# Shaping a minibinder against RsfS

A tryptophan sits on a strand of the bacterial ribosomal silencing factor RsfS, offering a binder its broad aromatic ring. Around it lie hydrophobic side chains, acidic residues and a serine-bearing loop. RsfS is our target, and the binder is a 67-residue miniprotein.

Target sequence: MQGKALQDFVIDKIDDLKGQDIVTLDVKGKSSITDCMIICTGTSTRHVVSIANHVVQESRAAGLIPFGVEGENVADWVVVDLGDVIVHVMQEESRQLYELEKLWG

Starting binder: RRLKIRRFFFSIINLLRLRRENGDPESAIAKLESLIDEVTADDGDDTFEKEEIIAIIEKFKEILKKN

Here is the predicted structure of the unmutated complex.
């Protein structure tokens, strides 16, 4: 599972747990890091962890093992590396501070 | 290894999160500057990847300086 199908899969899994303000950044041709970054907001550290873990667990169940997960222990910003897609699950304060969607677009 | 640029990217994220949360943006800026030195000294042949990471570090430094 890759490309648009992976993006749609991730968005669906974020929606399953009511992640907020989902933004998809197409960085293909703009970045060497990945093809797409998906950013969403969790309402608490627990919600952020829950969204990130759901994405990880459902990815694994679908046969796509994440390359890495960062930030689970202090969950104001958790990052899930799925290769072609990097998922950022953030609390609102961290999301507004770093303005990730403005870095590439 | 083949994900070197991604490893640097995640190092940036970890520096921002930990140092910012400790309430010392000046320390986080200094650590980001040290990371630029590490990226610059890296023995890889792909200068495009280095330039992207350095540009990201500079943008995050500016974000921290605004706060």
């Amino acid at each position: 599972m890759q490309g648009k199908a992976l993006q749609d899969f991730v968005i669906d899994k974020i929606d399953d747990l009511k992640g907020q303000d989902i933004v998809t950044l197409d960085v293909k041709g703009k970045s060497s890091i990945t093809d797409c970054m998906i950013i969403c907001t969790g309402t608490s550290t627990r919600h952020v962890v829950s969204i990130a873990n759901h994405v990880v667990q459902e990815s694994r169940a679908a046969g796509l093992i994440p390359f890495g997960v960062e930030g689970e222990n202090v969950a104001d910003w958790v990052v899930v590396d799925l290769g072609d897609v990097i998922v950022h699950v953030m609390q609102e304060e961290s999301r507004q501070l770093y303005e990730l969607e403005k870095l590439w677009g | 290894r083949r994900l070197k640029i991604r490893r640097f990217f995640f190092s940036i994220i970890n520096l921002l999160r930990l140092r910012r949360e400790n309430g010392d943006p000046e320390s986080a800026i200094a650590k980001l500057e040290s990371l630029i030195d590490e990226v610059t000294a890296d023995d890889g042949d792909d200068t495009f990847e280095k330039e992207e990471i350095i540009a990201i570090i500079e943008k995050f430094k500016e974000i921290l300086k605004k706060n």

Every structure here is predicted, and every binding outcome is inferred from those structures, not measured.

At the start, the binder's helix 1 lays Phe9, Phe10 and Ile13 across the target's strands, with Ile13 against that tryptophan, Trp77. Helix 3 reaches from the target's Ser31 loop to its Leu97 and Tyr98. Each candidate edits the running best, initially this starting binder.

## 1. R2K, R6Y, L16V, I63V

The modeled complex suggests that these edits greatly loosen binding versus the starting binder. Beforehand, binder Arg6 forms a salt bridge with target Asp81, while Leu16 and Ile63 touch target Tyr98. Tyrosine lacks the charge and valines reach less far, which may matter, but the candidate cannot be reliably placed on the target.

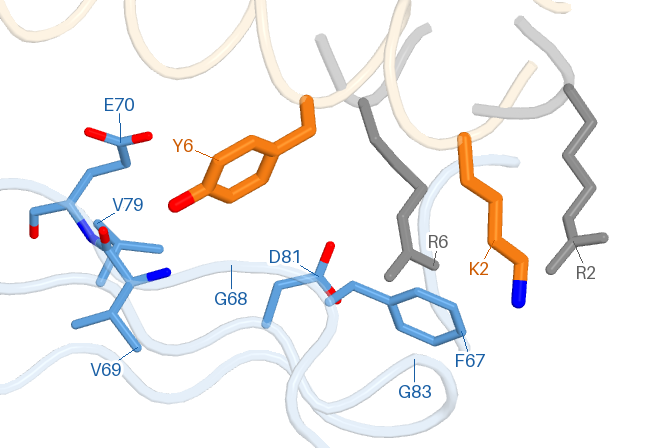
R6Y and R2K near target Phe67, Asp81 and Gly83, with old side chains gray, new ones orange and target residues blue. The close-ups each come from a single predicted structure, whose polar contacts are dashed; the text goes by what most predictions agree on, which may be fewer bonds.

## 2. E52A, K59L, I63V

It seems that these helix 3 edits, placed in the running best, are highly unfavorable to predicted binding. Binder Glu52 hydrogen-bonds to target Ser31 and Ser32, which alanine's side chain cannot do. The other edits alter residues facing target Leu103, Leu97 and Tyr98. No dependable arrangement emerges, so the cause stays open.

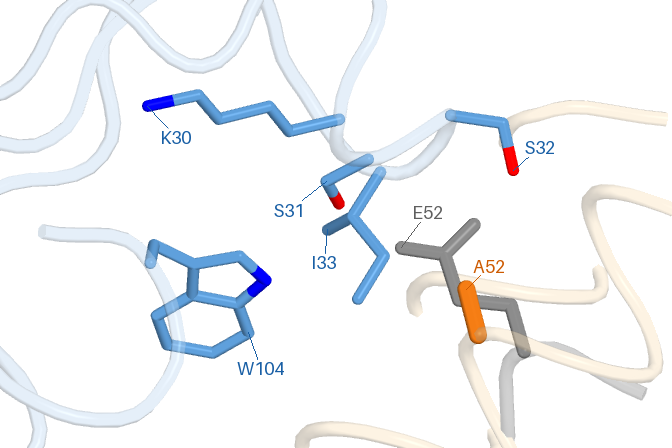
E52A beside target Ser31, Ser32, Ile33 and Trp104.

## 3. F10L, E21N, F60V

Basically, this trio pushes predicted binding far downward. It removes two rings: binder Phe10 from target Val79 and Ile86, and Phe60 from target Tyr98, Leu100 and Leu103. Binder Glu21 has no stable contact to lose. Reduced packing is a plausible cause, though the new complex is too uncertain to inspect.

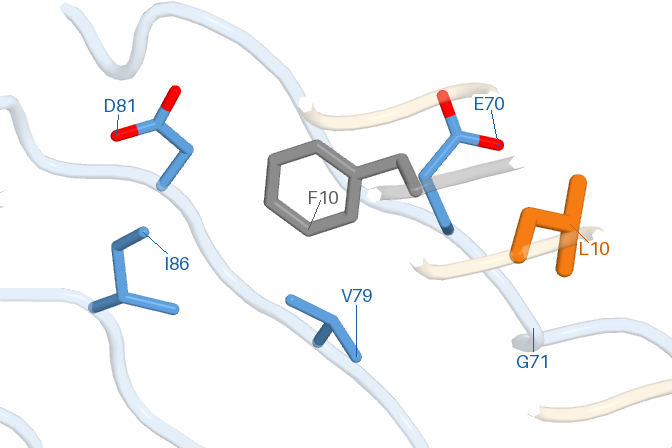
F10L near target Glu70, Val79, Asp81 and Ile86.

## 4. R17N

The modeled complex suggests that R17N tightens binding. On helix 1, arginine merely rests against target Gly71. Asparagine meets target Val74 and Trp77 and hydrogen-bonds to the backbone of Asp76 and Trp77. Its short amide apparently suits this accessible backbone. The edit is carried forward.

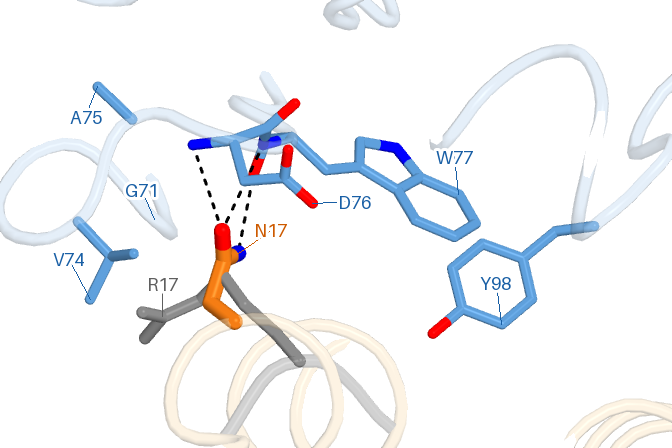
R17N among target Gly71, Val74, Asp76 and Trp77.

## 5. F10R, I13V, L16M, N17H

These helix 1 edits seem unfavorable to predicted binding. Binder Arg10 gains salt bridges to target Glu70 and Asp81 but gives up phenylalanine's hydrophobic contacts. His17 keeps the backbone hydrogen bond to target Trp77 and loses the one to Asp76. Binder Val13 and Met16 retain their predecessors' partners. No single edit can be blamed, and none is kept.

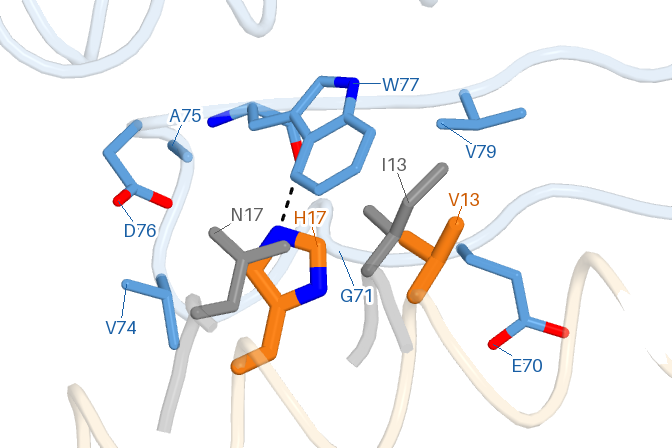
N17H and I13V near target Val74, Asp76, Trp77 and Val79.

## 6. L3R, I5T, F10R

Together, these edits push predicted binding upward. Binder Arg10 bridges to target Asp81, this time preserving contact with Val79. Arg3 reaches target Phe67, where leucine had no lasting contact, and Thr5 stays against target Ile33. Arginine plausibly suits the acidic patch, but F10R now appears in both a loss and a gain, so its companions matter. All three are kept.

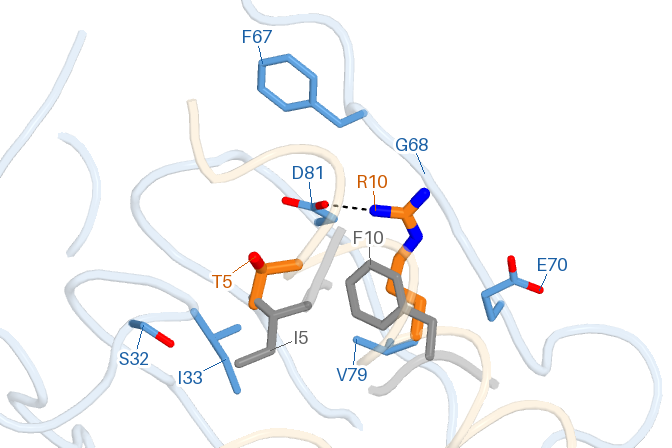
F10R and I5T with target Ile33, Glu70, Val79 and Asp81.

## 7. I13M, I56E, F60Y

Modeling suggests that this combination loosens binding sharply. In the running best, Ile13 and Phe60 both touch target Trp77, and Ile56 lies against target Leu103. A charged glutamate could be costly in that hydrophobic setting, but there is no trustworthy placement to check this against.

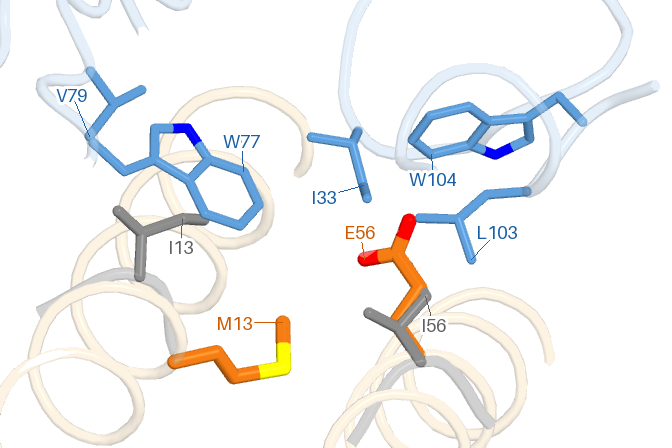
I13M and I56E, overlaid on the earlier design's pose, near target Trp77, Val79, Leu103 and Trp104.

## 8. D45L, E49A, K59Y

It seems that these edits are favorable to predicted binding. On helix 3, Tyr59 keeps lysine's contact with target Leu103 and adds hydrogen bonds to the backbone of target Tyr98 and Glu99. A ring tipped with a hydroxyl can do both jobs. Binder Leu45, in a loop, and Ala49 make little or no contact, though shedding negative charge might help against an acidic target. All three join the running best.

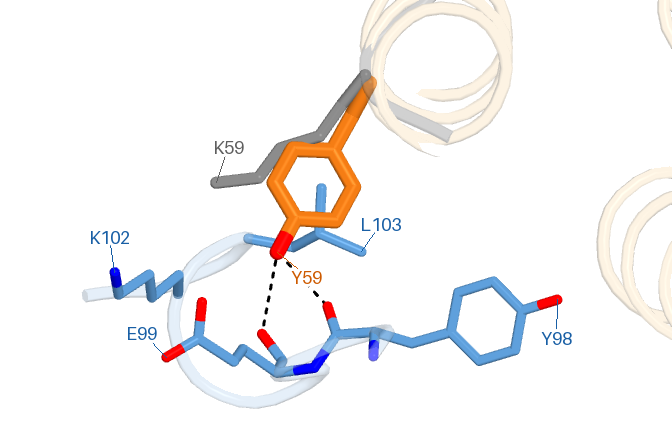
K59Y beside target Tyr98, Glu99, Lys102 and Leu103.

## 9. I13A, L16M, R19W, K61I

Basically, this set moves predicted binding upward. Binder Ala13 lets go of target Val79 but still touches Trp77, which binder Phe9 now reaches too. Met16 keeps leucine's partners, Trp19 adds contact with target Leu97, and binder position 61 stays off the interface. Improved hydrophobic fit may explain the gain. All four are carried forward.

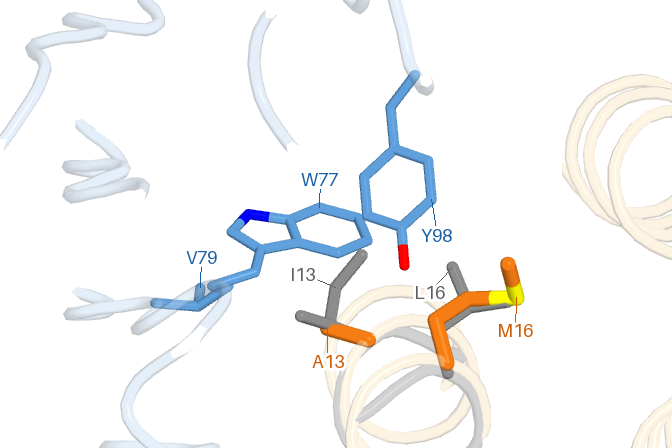
L16M and I13A near target Trp77, Val79 and Tyr98.

## 10. M16V, F48H, F60I, I63L

The modeled complex suggests much looser binding with these edits. Binder Ile60 loses phenylalanine's contacts with target Trp77, Tyr98 and Leu103, and Leu63 slips off target Leu97. Binder Val16 keeps its partners, while His48 gains a hydrogen bond to target Ser32. The missing ring at position 60 is the likeliest cause, echoing candidate 3.

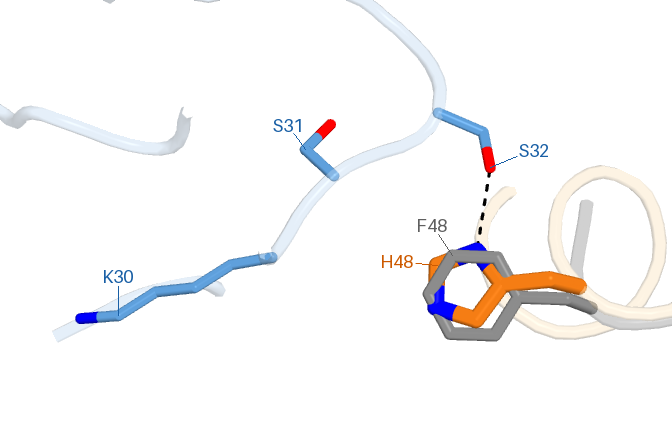
F48H beside target Lys30, Ser31 and Ser32.

## 11. N14R, I53L, I56V

Placed in the running best, these edits seem inconsequential for predicted binding. Binder Arg14 makes fuller contact with target Glu70, Leu53 drops away from target Ile33, and Val56 still meets target Leu103 and Trp104. Position 56 apparently tolerates a smaller hydrophobe, although gains and losses could be canceling. The running best stands.

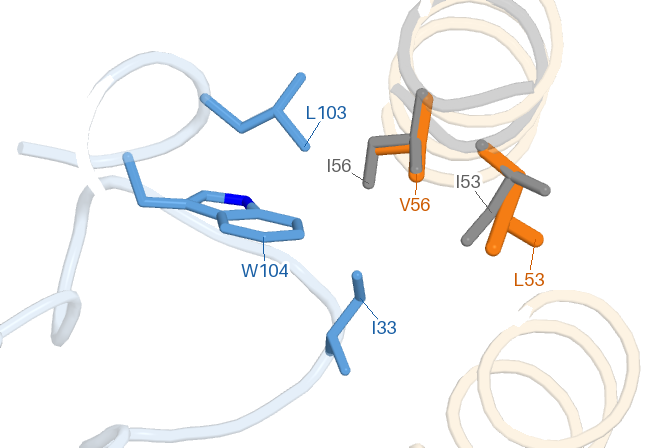
I56V and I53L with target Ile33, Leu103 and Trp104.

## 12. R2L, A13V, E52D, Y59F

This group pushes predicted binding downward. Binder Leu2 forfeits salt bridges to target Asp35 and Asp84. The shorter Asp52 holds target Ser32 but loses hydrogen bonds to Ser31 and Trp104, and binder Phe59, lacking a hydroxyl, loses its bonds to the target backbone. Extra packing by binder Val13 apparently cannot compensate.

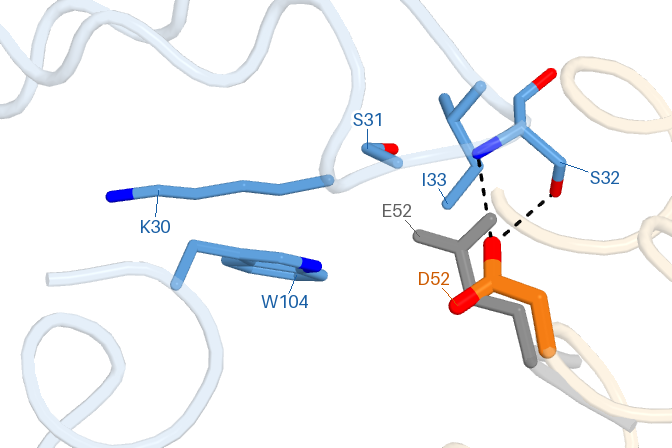
E52D near target Ser31, Ser32 and Trp104.

## 13. T5V, R10A, P25A, K65R

The modeled complex suggests that these edits loosen binding. Binder Val5 resembles threonine in shape but lacks its hydrogen bond to the backbone of target Ser32. Ala10 surrenders salt bridges to target Glu70 and Asp81. Binder positions 25 and 65 lie off the interface, so the polar losses are the more likely explanation.

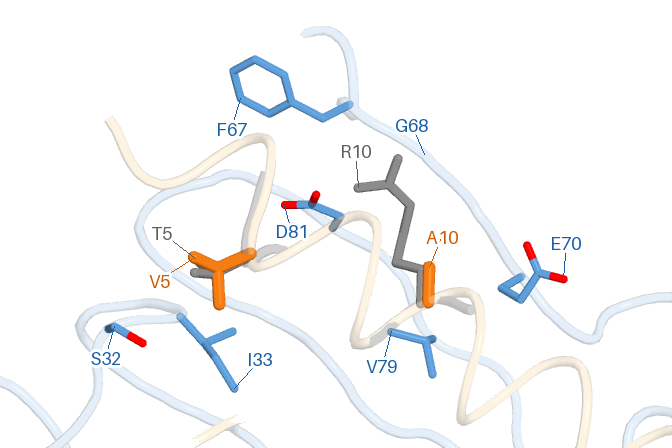
R10A and T5V with target Ser32, Ile33, Glu70 and Asp81.

## 14. R2Y, F9S, R20G

It seems that these helix 1 edits are strongly unfavorable to predicted binding. Binder Phe9 nestles among target Ile33, Met37, Trp77, His88 and Trp104, whereas serine reaches only Ile33. Tyr2 trades salt bridges for a hydrogen bond to target Asp35, and Gly20 abandons bridges to target Asp76 and Glu93. Both packing and charge probably contribute.

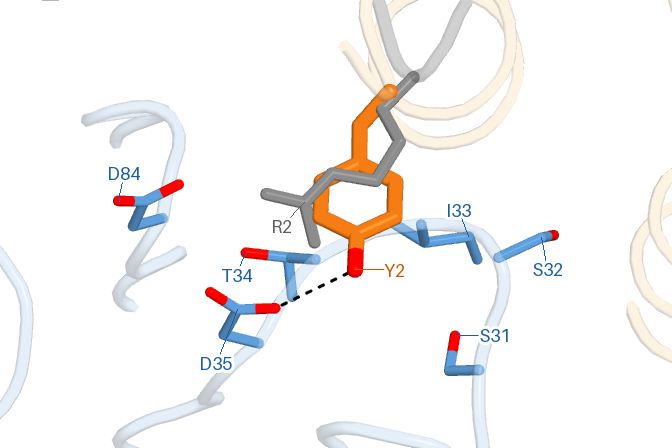
R2Y beside target Ser32, Thr34, Asp35 and Asp84.

## 15. E52V

Basically, E52V drives predicted binding far downward. The binder's glutamate hydrogen-bonds to target Ser31, Ser32 and Trp104, while valine only grazes the loop. Binder Thr5 and Phe48 also lose contacts there. This lone edit ties the loss to position 52 and suggests that its carboxylate anchors this end of the interface.

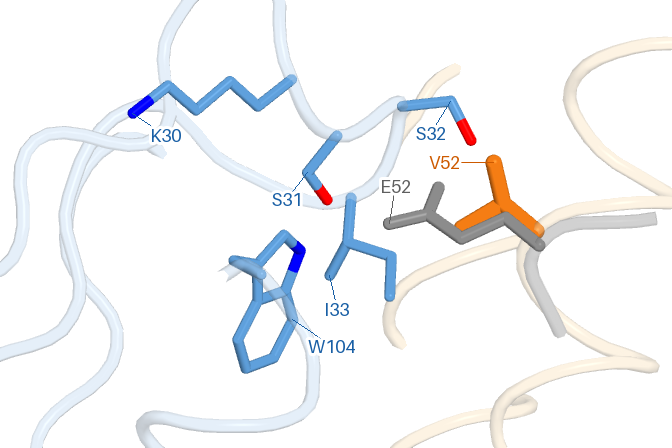
E52V among target Ser31, Ser32, Ile33 and Trp104.

## 16. R2T, F9I, R20V

The modeled complex points to looser binding with this trio. Binder Thr2 and Val20 lose the arginines' salt bridges, and Ile9 retains only target Ile33 and Trp104. The drop is milder than in candidate 14, perhaps because isoleucine fills more of the pocket than serine, though the other replacements differ too.

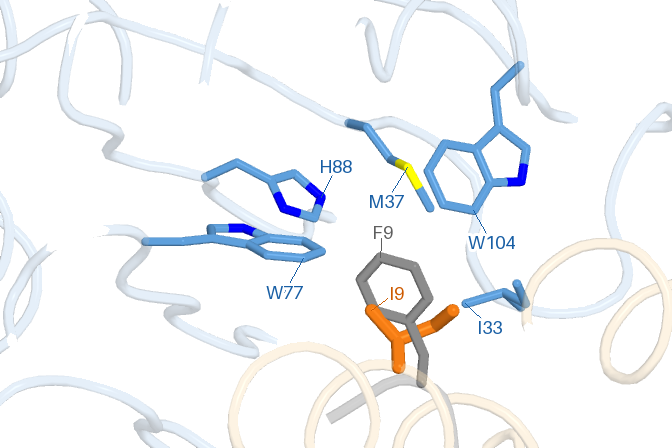
F9I among target Ile33, Met37, Trp77, His88 and Trp104.

## 17. E21G

E21G seems inconsequential for predicted binding. Binder Glu21, on helix 1, leans on target Val74, which glycine scarcely reaches. That contact apparently contributes little, and the edit is not kept.

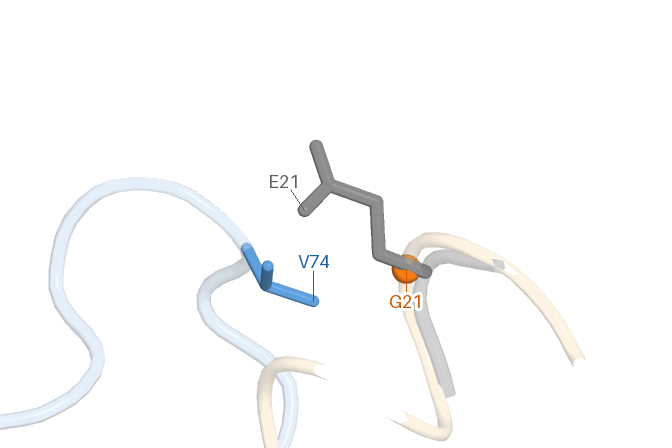
E21G beside target Val74.

## What this target wants

Candidate 9 is the overall best, with far better predicted binding than the start and a confidently modeled interface. It carries L3R, I5T, F10R, I13A, L16M, R17N, R19W, D45L, E49A, K59Y and K61I.

Final binder: RRRKTRRFFRSIANLMNLWRENGDPESAIAKLESLIDEVTADDGLDTFAKEEIIAIIEYFIEILKKN

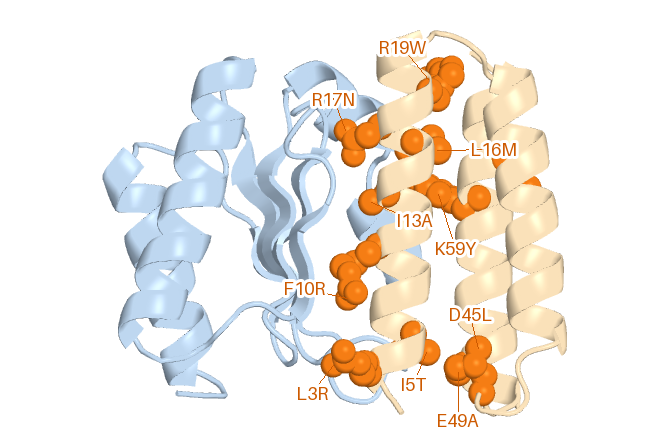
The whole final complex, with the target pale blue, the binder pale orange and side chains that differ from the start as orange spheres.

The predictions most clearly favor two polar binder residues, each tested alone: glutamate at 52 for the target's serine loop and Trp104, and asparagine at 17 for the backbone at target Trp77.

Grouped edits give less direct evidence. They favor phenylalanines at binder positions 9 and 60 around target Trp77, a hydrophobe at 56, and hydroxyls at 5 and 59 that reach the target backbone. They also favor arginines at 2, 6, 10 and 20, facing the target's acidic residues.

The predictions argue against shrinking those rings, removing those salt bridges, putting charge at 56 or, above all, replacing the binder's Glu52 with a small nonpolar side chain.